# Refining a nanobody against an Alienimonas acetyltransferase

The surface this nanobody covers combines an aromatic-rich helix, neighboring strands, and loops carrying tryptophans and charged side chains. It belongs to a GNAT-family acetyltransferase from Alienimonas, and the sequence may be just one domain. All structures and changes in binding come from computer evaluation of predicted interfaces, not from measurement.

Target: MPLPRPLADVLWAVQFRFNNRFRRRLTVLKCDTTGRAAGAPDAVAGGVTVVGYGPDEALPADVTSGLAGRFGMDFPAVQRAEAAEGATLWVGSIPGEHGGEPLGFARTRPGDRAPGWHEALGPDDRLVYAMATHRAARGRGISTAILRAALAAAPPGGAAWADTMVWNAPALAVLRRVGFVDLYEADPLPDHPD

Starting nanobody: QVQLQESGGGLVQPGGSLTLSCAASGYTDMRLLVGWFRQAPGKENEGVAAINFLLDETTYADSVKGRFTISRDNAKDTVYLRMNSLKPEDTAIYYCASEVYYSGSSKLVVYWGQGTQVTVSS

In silico complex, binder last:
């Protein structure tokens, strides 16, 4: 017998709140995308290659199957839904390793395609989200390279925005490394923004 | 589309052991927390154990520390609850729950399984 949703959410918060690592609280971050954040990457580290696939671009079949296999998601369904919202998929790999298969990804979406987010974002803003790096490839600069490529592609008149859990130190470290600054903390948004 | 399927419940004598399994599928974003909850007749629901998938950190209710162990097998998309030294007080329906963070919309959603009965009969 499943619990009603409001009770289940309270139960999670109450039963596991005794350390900060389980809090349902977000850090909201912003990065100015003009000039300096989008300049030449600091030295290419680890040979990471990043490819951006815009919403109108077909993904190669091996990229789709590689991401689905490594991250355990219904990736074709996710990709169709995200592309319909104007998202770009950023994929990181290391040529000569793992056959060049995808090792990490992130998404960006124009700010006006993110209604109901923490901020009212404009078309020149970018929401950065869904960042993941495969465990076997962590520590190789995959997320850093992906974020730098995404920021370099952003319109110069806006900003990039992201959020993550306050206890997600790895994500916060990567975001801060590429130029995001913490702005405030917020609770997660309601289930449906409509 | 997210589906959680518990298994491994049953009848066991006091002092015995059981291992519960929670097989998961259909995720379209990152799991943050996966955990076990239980409800005994006439009692409030209680969180038993949880694992933070990003940090690989676990936490336990005081009533089960030292007796229960939560673990995961990523290859099988399965989370386990190994229950040792079972007591009649552990009798309950055990539910698996998974918290997913949808970062594109900044929403947290909790998915629940159907439950599996554990009975510790003395």
């Amino acid at each position: 017998m499943p619990l009603p949703r409001p009770l289940a959410d309270v139960l999670w918060a109450v039963q596991f709140r005794f350390n900060n690592r389980f809090r349902r609280r977000l850090t909201v971050l912003k990065c100015d995308t003009t000039g300096r954040a989008a300049g030449a990457p600091d030295a290419v580290a680890g040979g990471v290659t990043v490819v951006g696939y815009g919403p109108d671009e077909a993904l190669p079949a091996d990229v789709t199957s590689g991401l689905a296999g490594r991250f355990g998601m219904d990736f074709p369904a996710v990709q169709r839904a995200e592309a319909a919202e104007g998202a770009t998929l950023w994929v990181g790999s290391i040529p000569g390793e793992h056959g060049g298969e995808p090792l990490g990804f992130a998404r960006t979406r124009p700010g006006d395609r993110a209604p109901g987010w923490h901020e009212a974002l404009g078309p020149d803003d970018r929401l950065v989200y869904a960042m993941a790096t495969h465990r076997a490839a962590r520590g190789r600069g995959i997320s850093t390279a992906i974020l730098r490529a995404a920021l370099a592609a952003a319109p110069p008149g806006g900003a990039a925005w992201a959020d993550t859990m306050v206890w997600n130190a790895p994500a916060l470290a990567v975001l801060r490394r590429v130029g995001f600054v913490d702005l405030y903390e917020a609770d997660p948004l309601p289930d449906h923004p409509d | 589309q997210v589906q959680l399927q518990e298994s491994g419940g049953g009848l066991v004598q006091p002092g015995g052991s059981l291992t519960l399994s929670c097989a998961a599928s259909g995720y379209t974003d990152m799991r943050l927390l996966v955990g076990w909850f239980r409800q005994a007749p006439g009692k409030e629901n209680e969180g038993v154990a949880a694992i933070n998938f990003l940090l690989d950190e676990t936490t336990y209710a005081d009533s089960v520390k030292g007796r229960f162990t939560i673990s995961r097998d990523n290859a099988k998309d399965t989370v386990y609850l190994r229950m040792n030294s079972l007591k009649p007080e552990d009798t309950a329906i055990y539910y698996c729950a998974s918290e997913v963070y949808y970062s594109g919309s900044s929403k947290l959603v909790v998915y629940w399984g159907q439950g599996t009965q554990v009975t510790v009969s003395s």

Numbering is sequential along each chain rather than by an antibody scheme. Every mutation is in the binder.

## Trial 1: S98H/E99A

In CDR3, S98 has no steady contact, while E99 forms a salt bridge with target R24. The pair is predicted to be strongly damaging, and no reliable pose emerges. Losing the bridge may be responsible, though the bulkier histidine could also interfere.

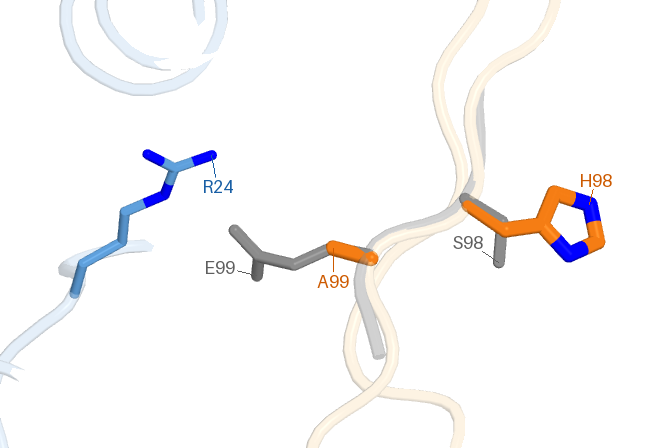
S98H/E99A overlaid on the earlier pose near R24, with old side chains gray, new ones orange and target residues blue. Here and below, any dashes link polar atoms that lie close in one sampled model; the description keeps to bonds found in a majority of the models.

## Trial 2: V110D

V110 of CDR3 grazes target R5, D9, W12 and R24. The mutation is predicted to be deleterious. Aspartate only brushes R5, and its charge probably sits poorly near D9 and the W12 ring.

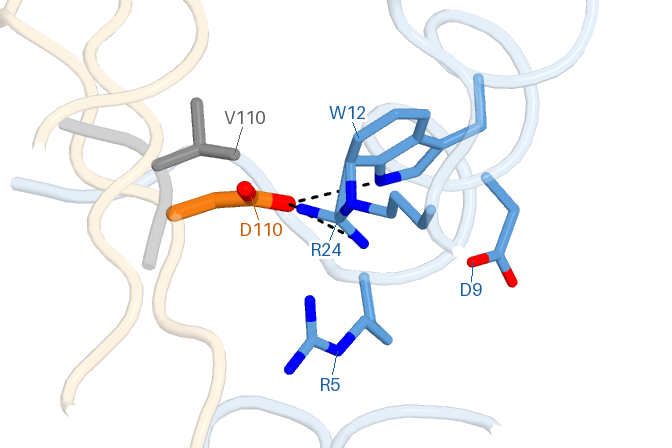
V110D with target R5, D9, W12 and R24.

## Trial 3: L32F/V109E/V110E

L32 of CDR1 packs against target M165 and W167. In CDR3, V109 skims target R5 and D191, and V110 keeps its marginal contacts. The variant is inferior by the score. The pose shifts, F32 holds W167 but loses M165, and E109 lies near the like-charged D191. Lost packing and repulsion may both contribute.

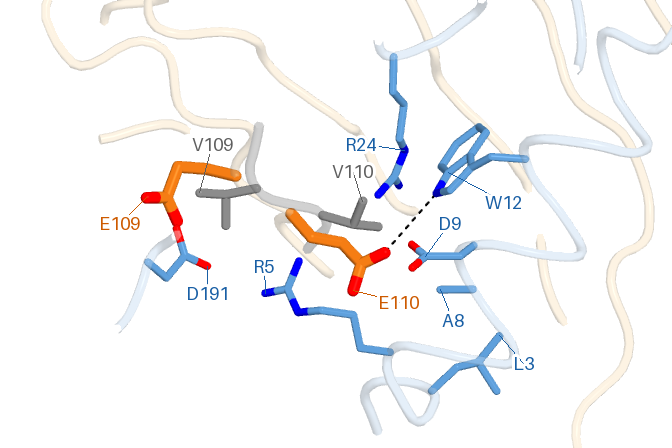
V109E and V110E with target R5, D9, W12 and D191.

## Trial 4: D29Y

D29 of CDR1 only brushes target M73. Tyrosine is predicted to be neutral, so the starting design remains the running best. The ring packs against target F71 and F105, a natural aromatic pairing that brings no clear gain here.

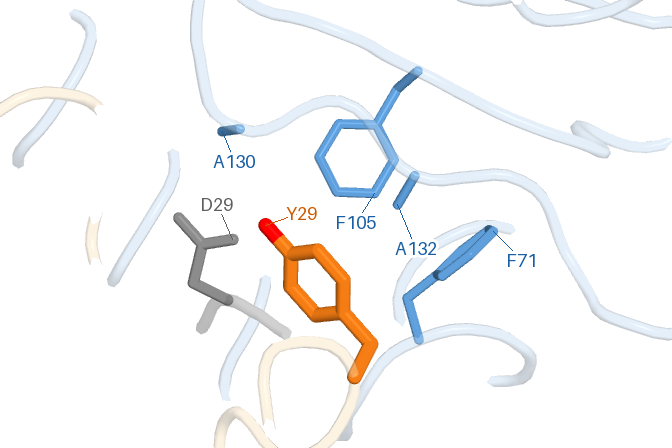
D29Y near target F71 and F105, with the old binder overlaid on the new pose.

## Trial 5: Y27E/E57Y

Y27 of CDR1 lightly touches target M73 and D74, while E57 of CDR2 packs against target R21 and forms a salt bridge with it. Together the mutations are predicted to be severely deleterious. The pose becomes uncertain, perhaps because E27 brings negative charge toward D74.

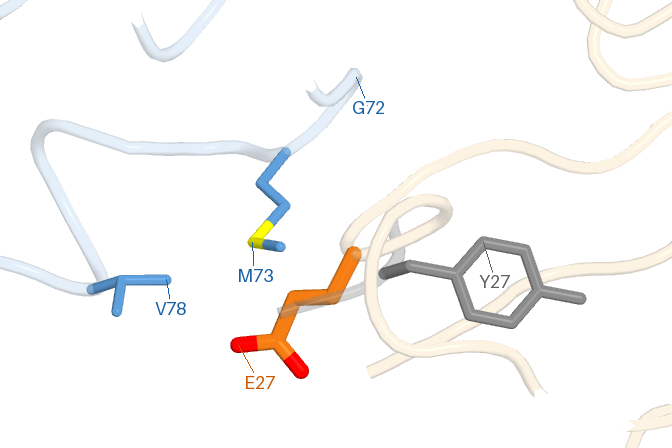
Y27E overlaid on the earlier pose near target G72, M73 and V78.

## Trial 6: L32E/L33K/G35Q

In CDR1, L32 rests on target M165 and W167, L33 on W12 and F22, and G35 just reaches W12. The combination is predicted to be damaging. No dependable pose results, plausibly because charges replace leucines against a hydrophobic surface.

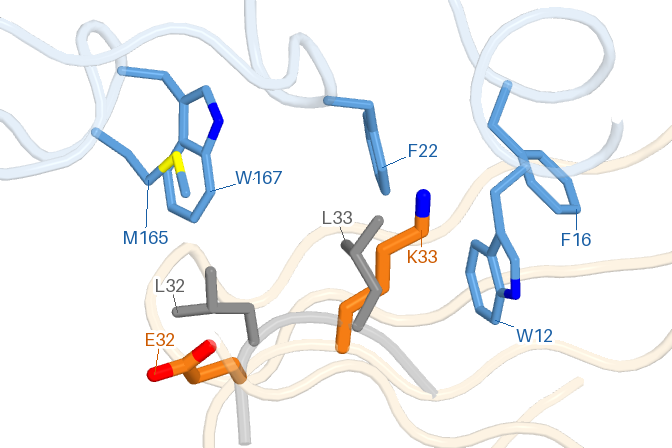
L32E and L33K overlaid on the earlier pose near target W12, F22, M165 and W167.

## Trial 7: L54V/E57Y/Y101F

In CDR2, L54 packs against target W167 and E57 pairs with R21. Y101 of CDR3 contacts target L26 and M165 and hydrogen-bonds to D163. This set is predicted to be advantageous and becomes the running best.

V54 keeps W167, and F101 packs against all three of the tyrosine's partners without the hydrogen bond. Y57 trades the salt bridge for a hydrogen bond to target N19 and packing on N19, R21 and F22. That broader contact may help, though no mutation is isolated. It also casts suspicion on Y27E in trial 5.

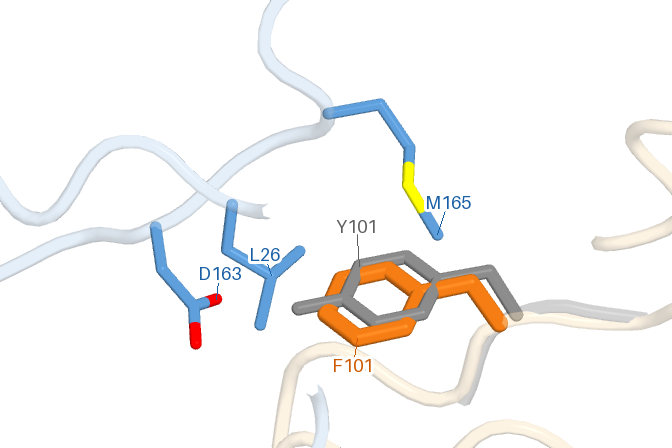
Y101F with target L26, D163 and M165.

## Trial 8: Y57E/F101W/Y102G

Y57 covers target N19, R21 and F22, F101 lies against L26, D163 and M165, and its CDR3 neighbor Y102 has no steady partner. The variant is far inferior by the score and has no trustworthy pose. Besides the loss of Y57's contacts, tryptophan may crowd its site and glycine may loosen the loop.

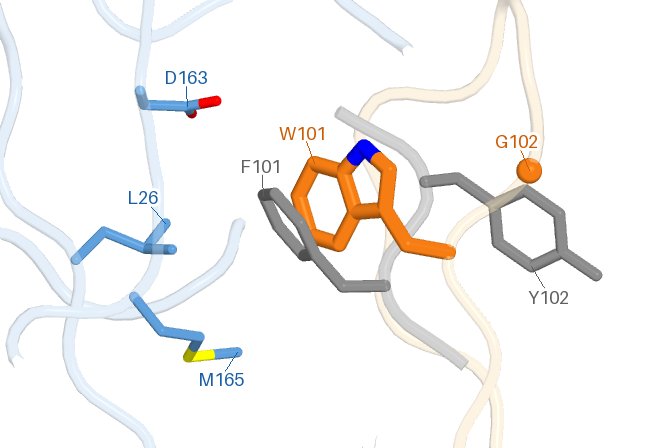
F101W and Y102G overlaid on the earlier pose near target L26, D163 and M165.

## Trial 9: G35F

G35 of CDR1 makes only glancing contact with target W12. Phenylalanine is predicted to be highly damaging. The binder shifts and F35 meets target V10. Despite some new contacts, binder F37 loses W12 and binder A50 loses F16 and F22. There appears to be no room for a ring in the original pose.

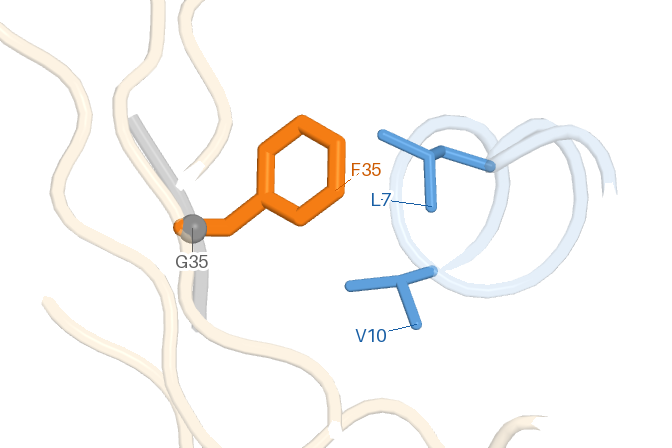
G35F near target L7 and V10, with the old binder overlaid on the new pose.

## Trial 10: G26Y/Y27H/D29M

In CDR1, G26 grazes target D74, Y27 now packs against V78, and D29 has no steady contact. The changes are predicted to be strongly deleterious, leaving the pose unresolved. Replacing glycine may distort the loop, and histidine may suit V78 less well.

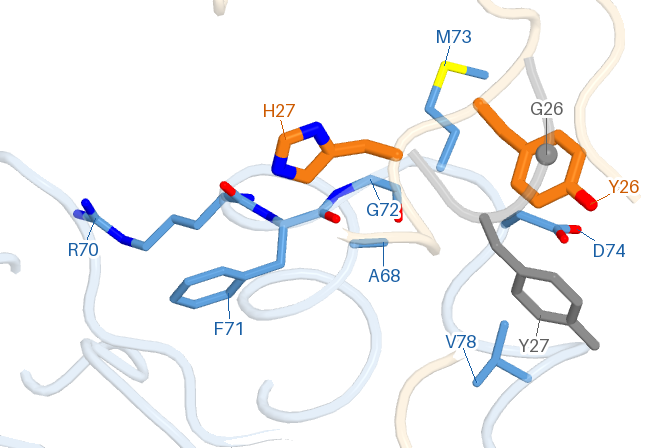
G26Y and Y27H overlaid on the earlier pose near target F71, D74 and V78.

## Trial 11: G35N/S103T/S105A

G35 borders target W12. In CDR3, S103 packs against target Y129 and hydrogen-bonds to the A130 backbone, while S105 skims W117 and L189. By the score, the variant is far inferior. Its pose is uncertain. Crowding at position 35 would fit trials 6 and 9, although the serine mutations could contribute.

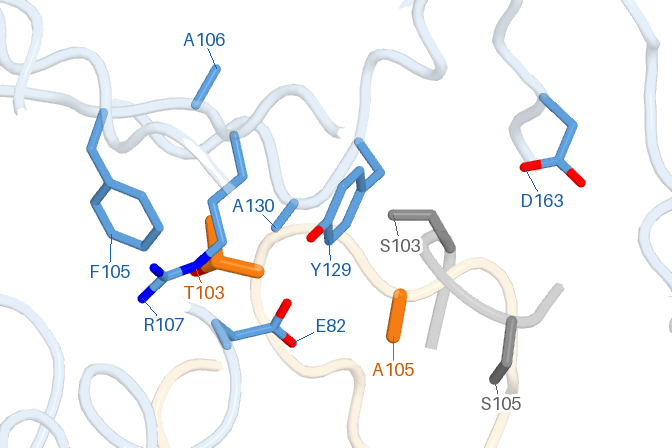
S103T and S105A overlaid on the earlier pose near target Y129, A130 and D163.

## Trial 12: D29M/E99D/G104D

D29 lacks a steady partner, E99 bridges to target R24, and G104 of CDR3 lightly touches target R109, W117, L127 and Y129. The trio is predicted to be severely damaging, with no reliable pose. The shorter D99 may struggle to reach R24, and D104 may not fit where glycine did.

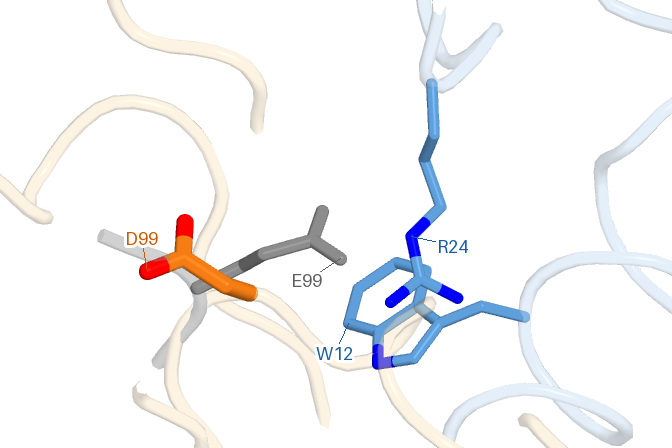
E99D overlaid on the earlier pose near target W12 and R24.

## Trial 13: G26L/G104D

Both glycines lie close to the target, G26 by D74 and G104 by W117 and Y129. Replacing them is predicted to be highly deleterious, and the pose is again doubtful. Each position figured in an earlier large loss, suggesting a need for small size or backbone freedom, but neither is tested alone.

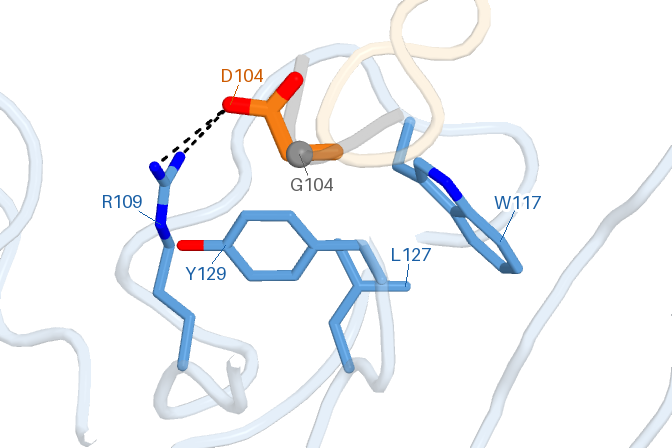
G104D with target R109, W117, L127 and Y129.

## Trial 14: D29Y/V110T

D29 has no steady contact, and V110 grazes target D9 and R24. The pair is predicted to be beneficial and is carried forward. Y29 packs against target F71 and F105, while T110 keeps valine's light contacts. Elsewhere, binder L32 gains packing on target W167, S106 a hydrogen bond to W117, and K107 packing on P190.

Threonine retains valine's shape and may suit these charged neighbors. Since D29Y alone was neutral earlier, the gain could reflect V110T, the combination or the changed background.

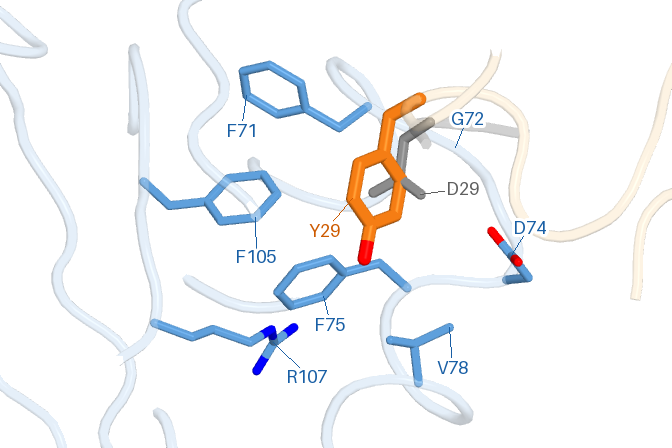
D29Y with target F71, V78 and F105.

## Trial 15: F53L

F53 of CDR2 has no steady contact with the target. Leucine is superior by the score, and this variant becomes the running best. L53 has no steady partner either, and framework N45 loses its packing on target L11, so the contacts do not explain the gain.

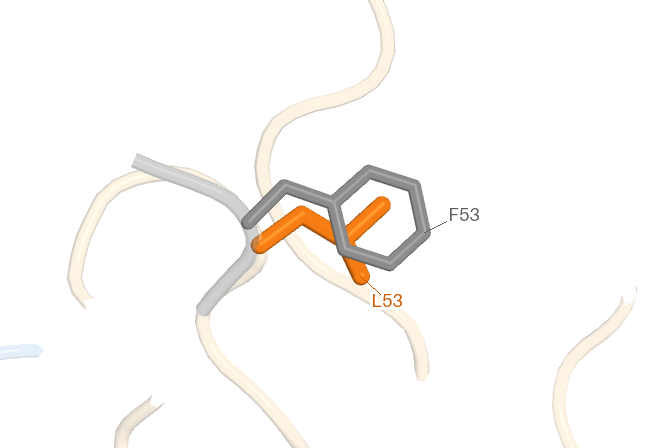
F53L, with no target residue close enough to draw.

## Trial 16: V54L/Y57E

V54 packs against target W167 and P170, and Y57 spans N19, R21 and F22. Restoring both starting residues is predicted to be deleterious. L54 exchanges P170 for N168, while E57 recovers the R21 salt bridge but gives up N19 and F22. The bridge seems not to compensate for the lost contacts.

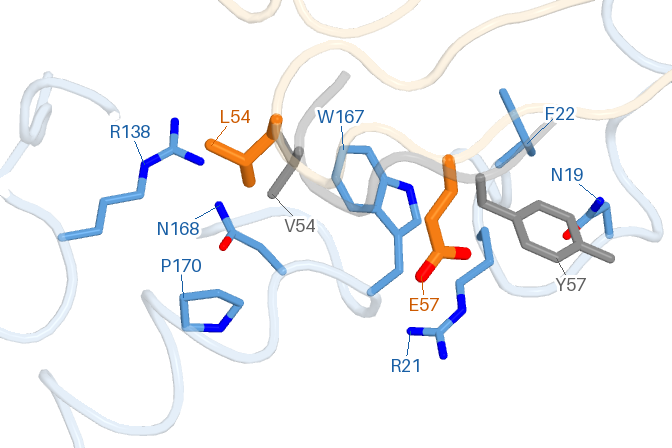
V54L/Y57E with target N19, R21, F22, W167 and P170.

## Trial 17: D56W/Y57W

In CDR2, D56 forms a salt bridge with target R135, and Y57 hydrogen-bonds to N19. The two tryptophans are predicted to be damaging. W56 merely packs against R135, and W57 retains only R21. Binder L55 trades target R21 for P170, and F101 loses M165. Extra bulk apparently cannot replace the specific polar contacts.

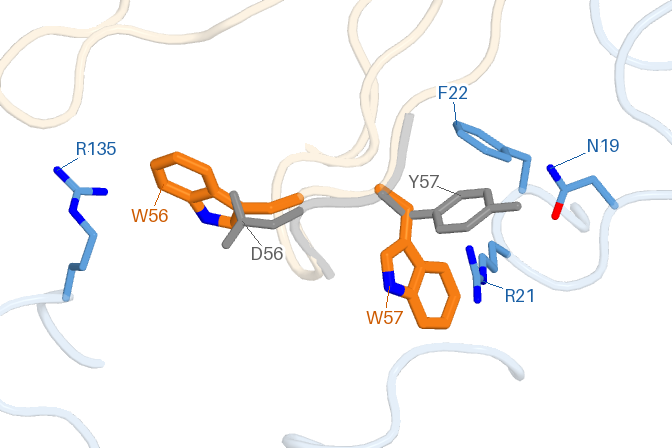
D56W/Y57W with target N19, R21, F22 and R135.

## The resulting design

The overall best comes from trial 15 and carries D29Y/F53L/L54V/E57Y/Y101F/V110T. It is far superior to the start by the score, and its interface is predicted with confidence.

Final nanobody: QVQLQESGGGLVQPGGSLTLSCAASGYTYMRLLVGWFRQAPGKENEGVAAINLVLDYTTYADSVKGRFTISRDNAKDTVYLRMNSLKPEDTAIYYCASEVFYSGSSKLVTYWGQGTQVTVSS

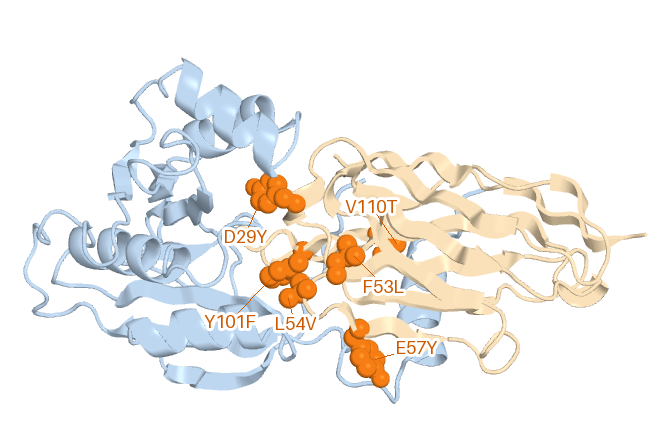
The final complex, with the target pale blue, the binder pale orange and the mutated side chains as orange spheres.

## What this target wants

The predictions favor a hydrophobic center, with binder L33, F37 and A50 covering target W12, F16 and F22, and binder L32, V54 and F101 covering target M165, W167 and L26. Around it, they favor tyrosines at binder 27 against target V78, at 29 against F71 and F105, and at 57 against N19, R21 and F22.

The favored designs also keep acidic binder D56 and E99 paired with target R135 and R24. Small hydroxyl side chains anchor CDR3, with S103 bonding to the target A130 backbone and the untested S106 to W117, H118 and D163.

The predictions disfavor bulk at binder 35 and acid at 110. Less certainly, because these mutations came in groups, they argue against charging binder 32 or 33, placing acid at 27 or 109, and replacing glycine 26 or 104.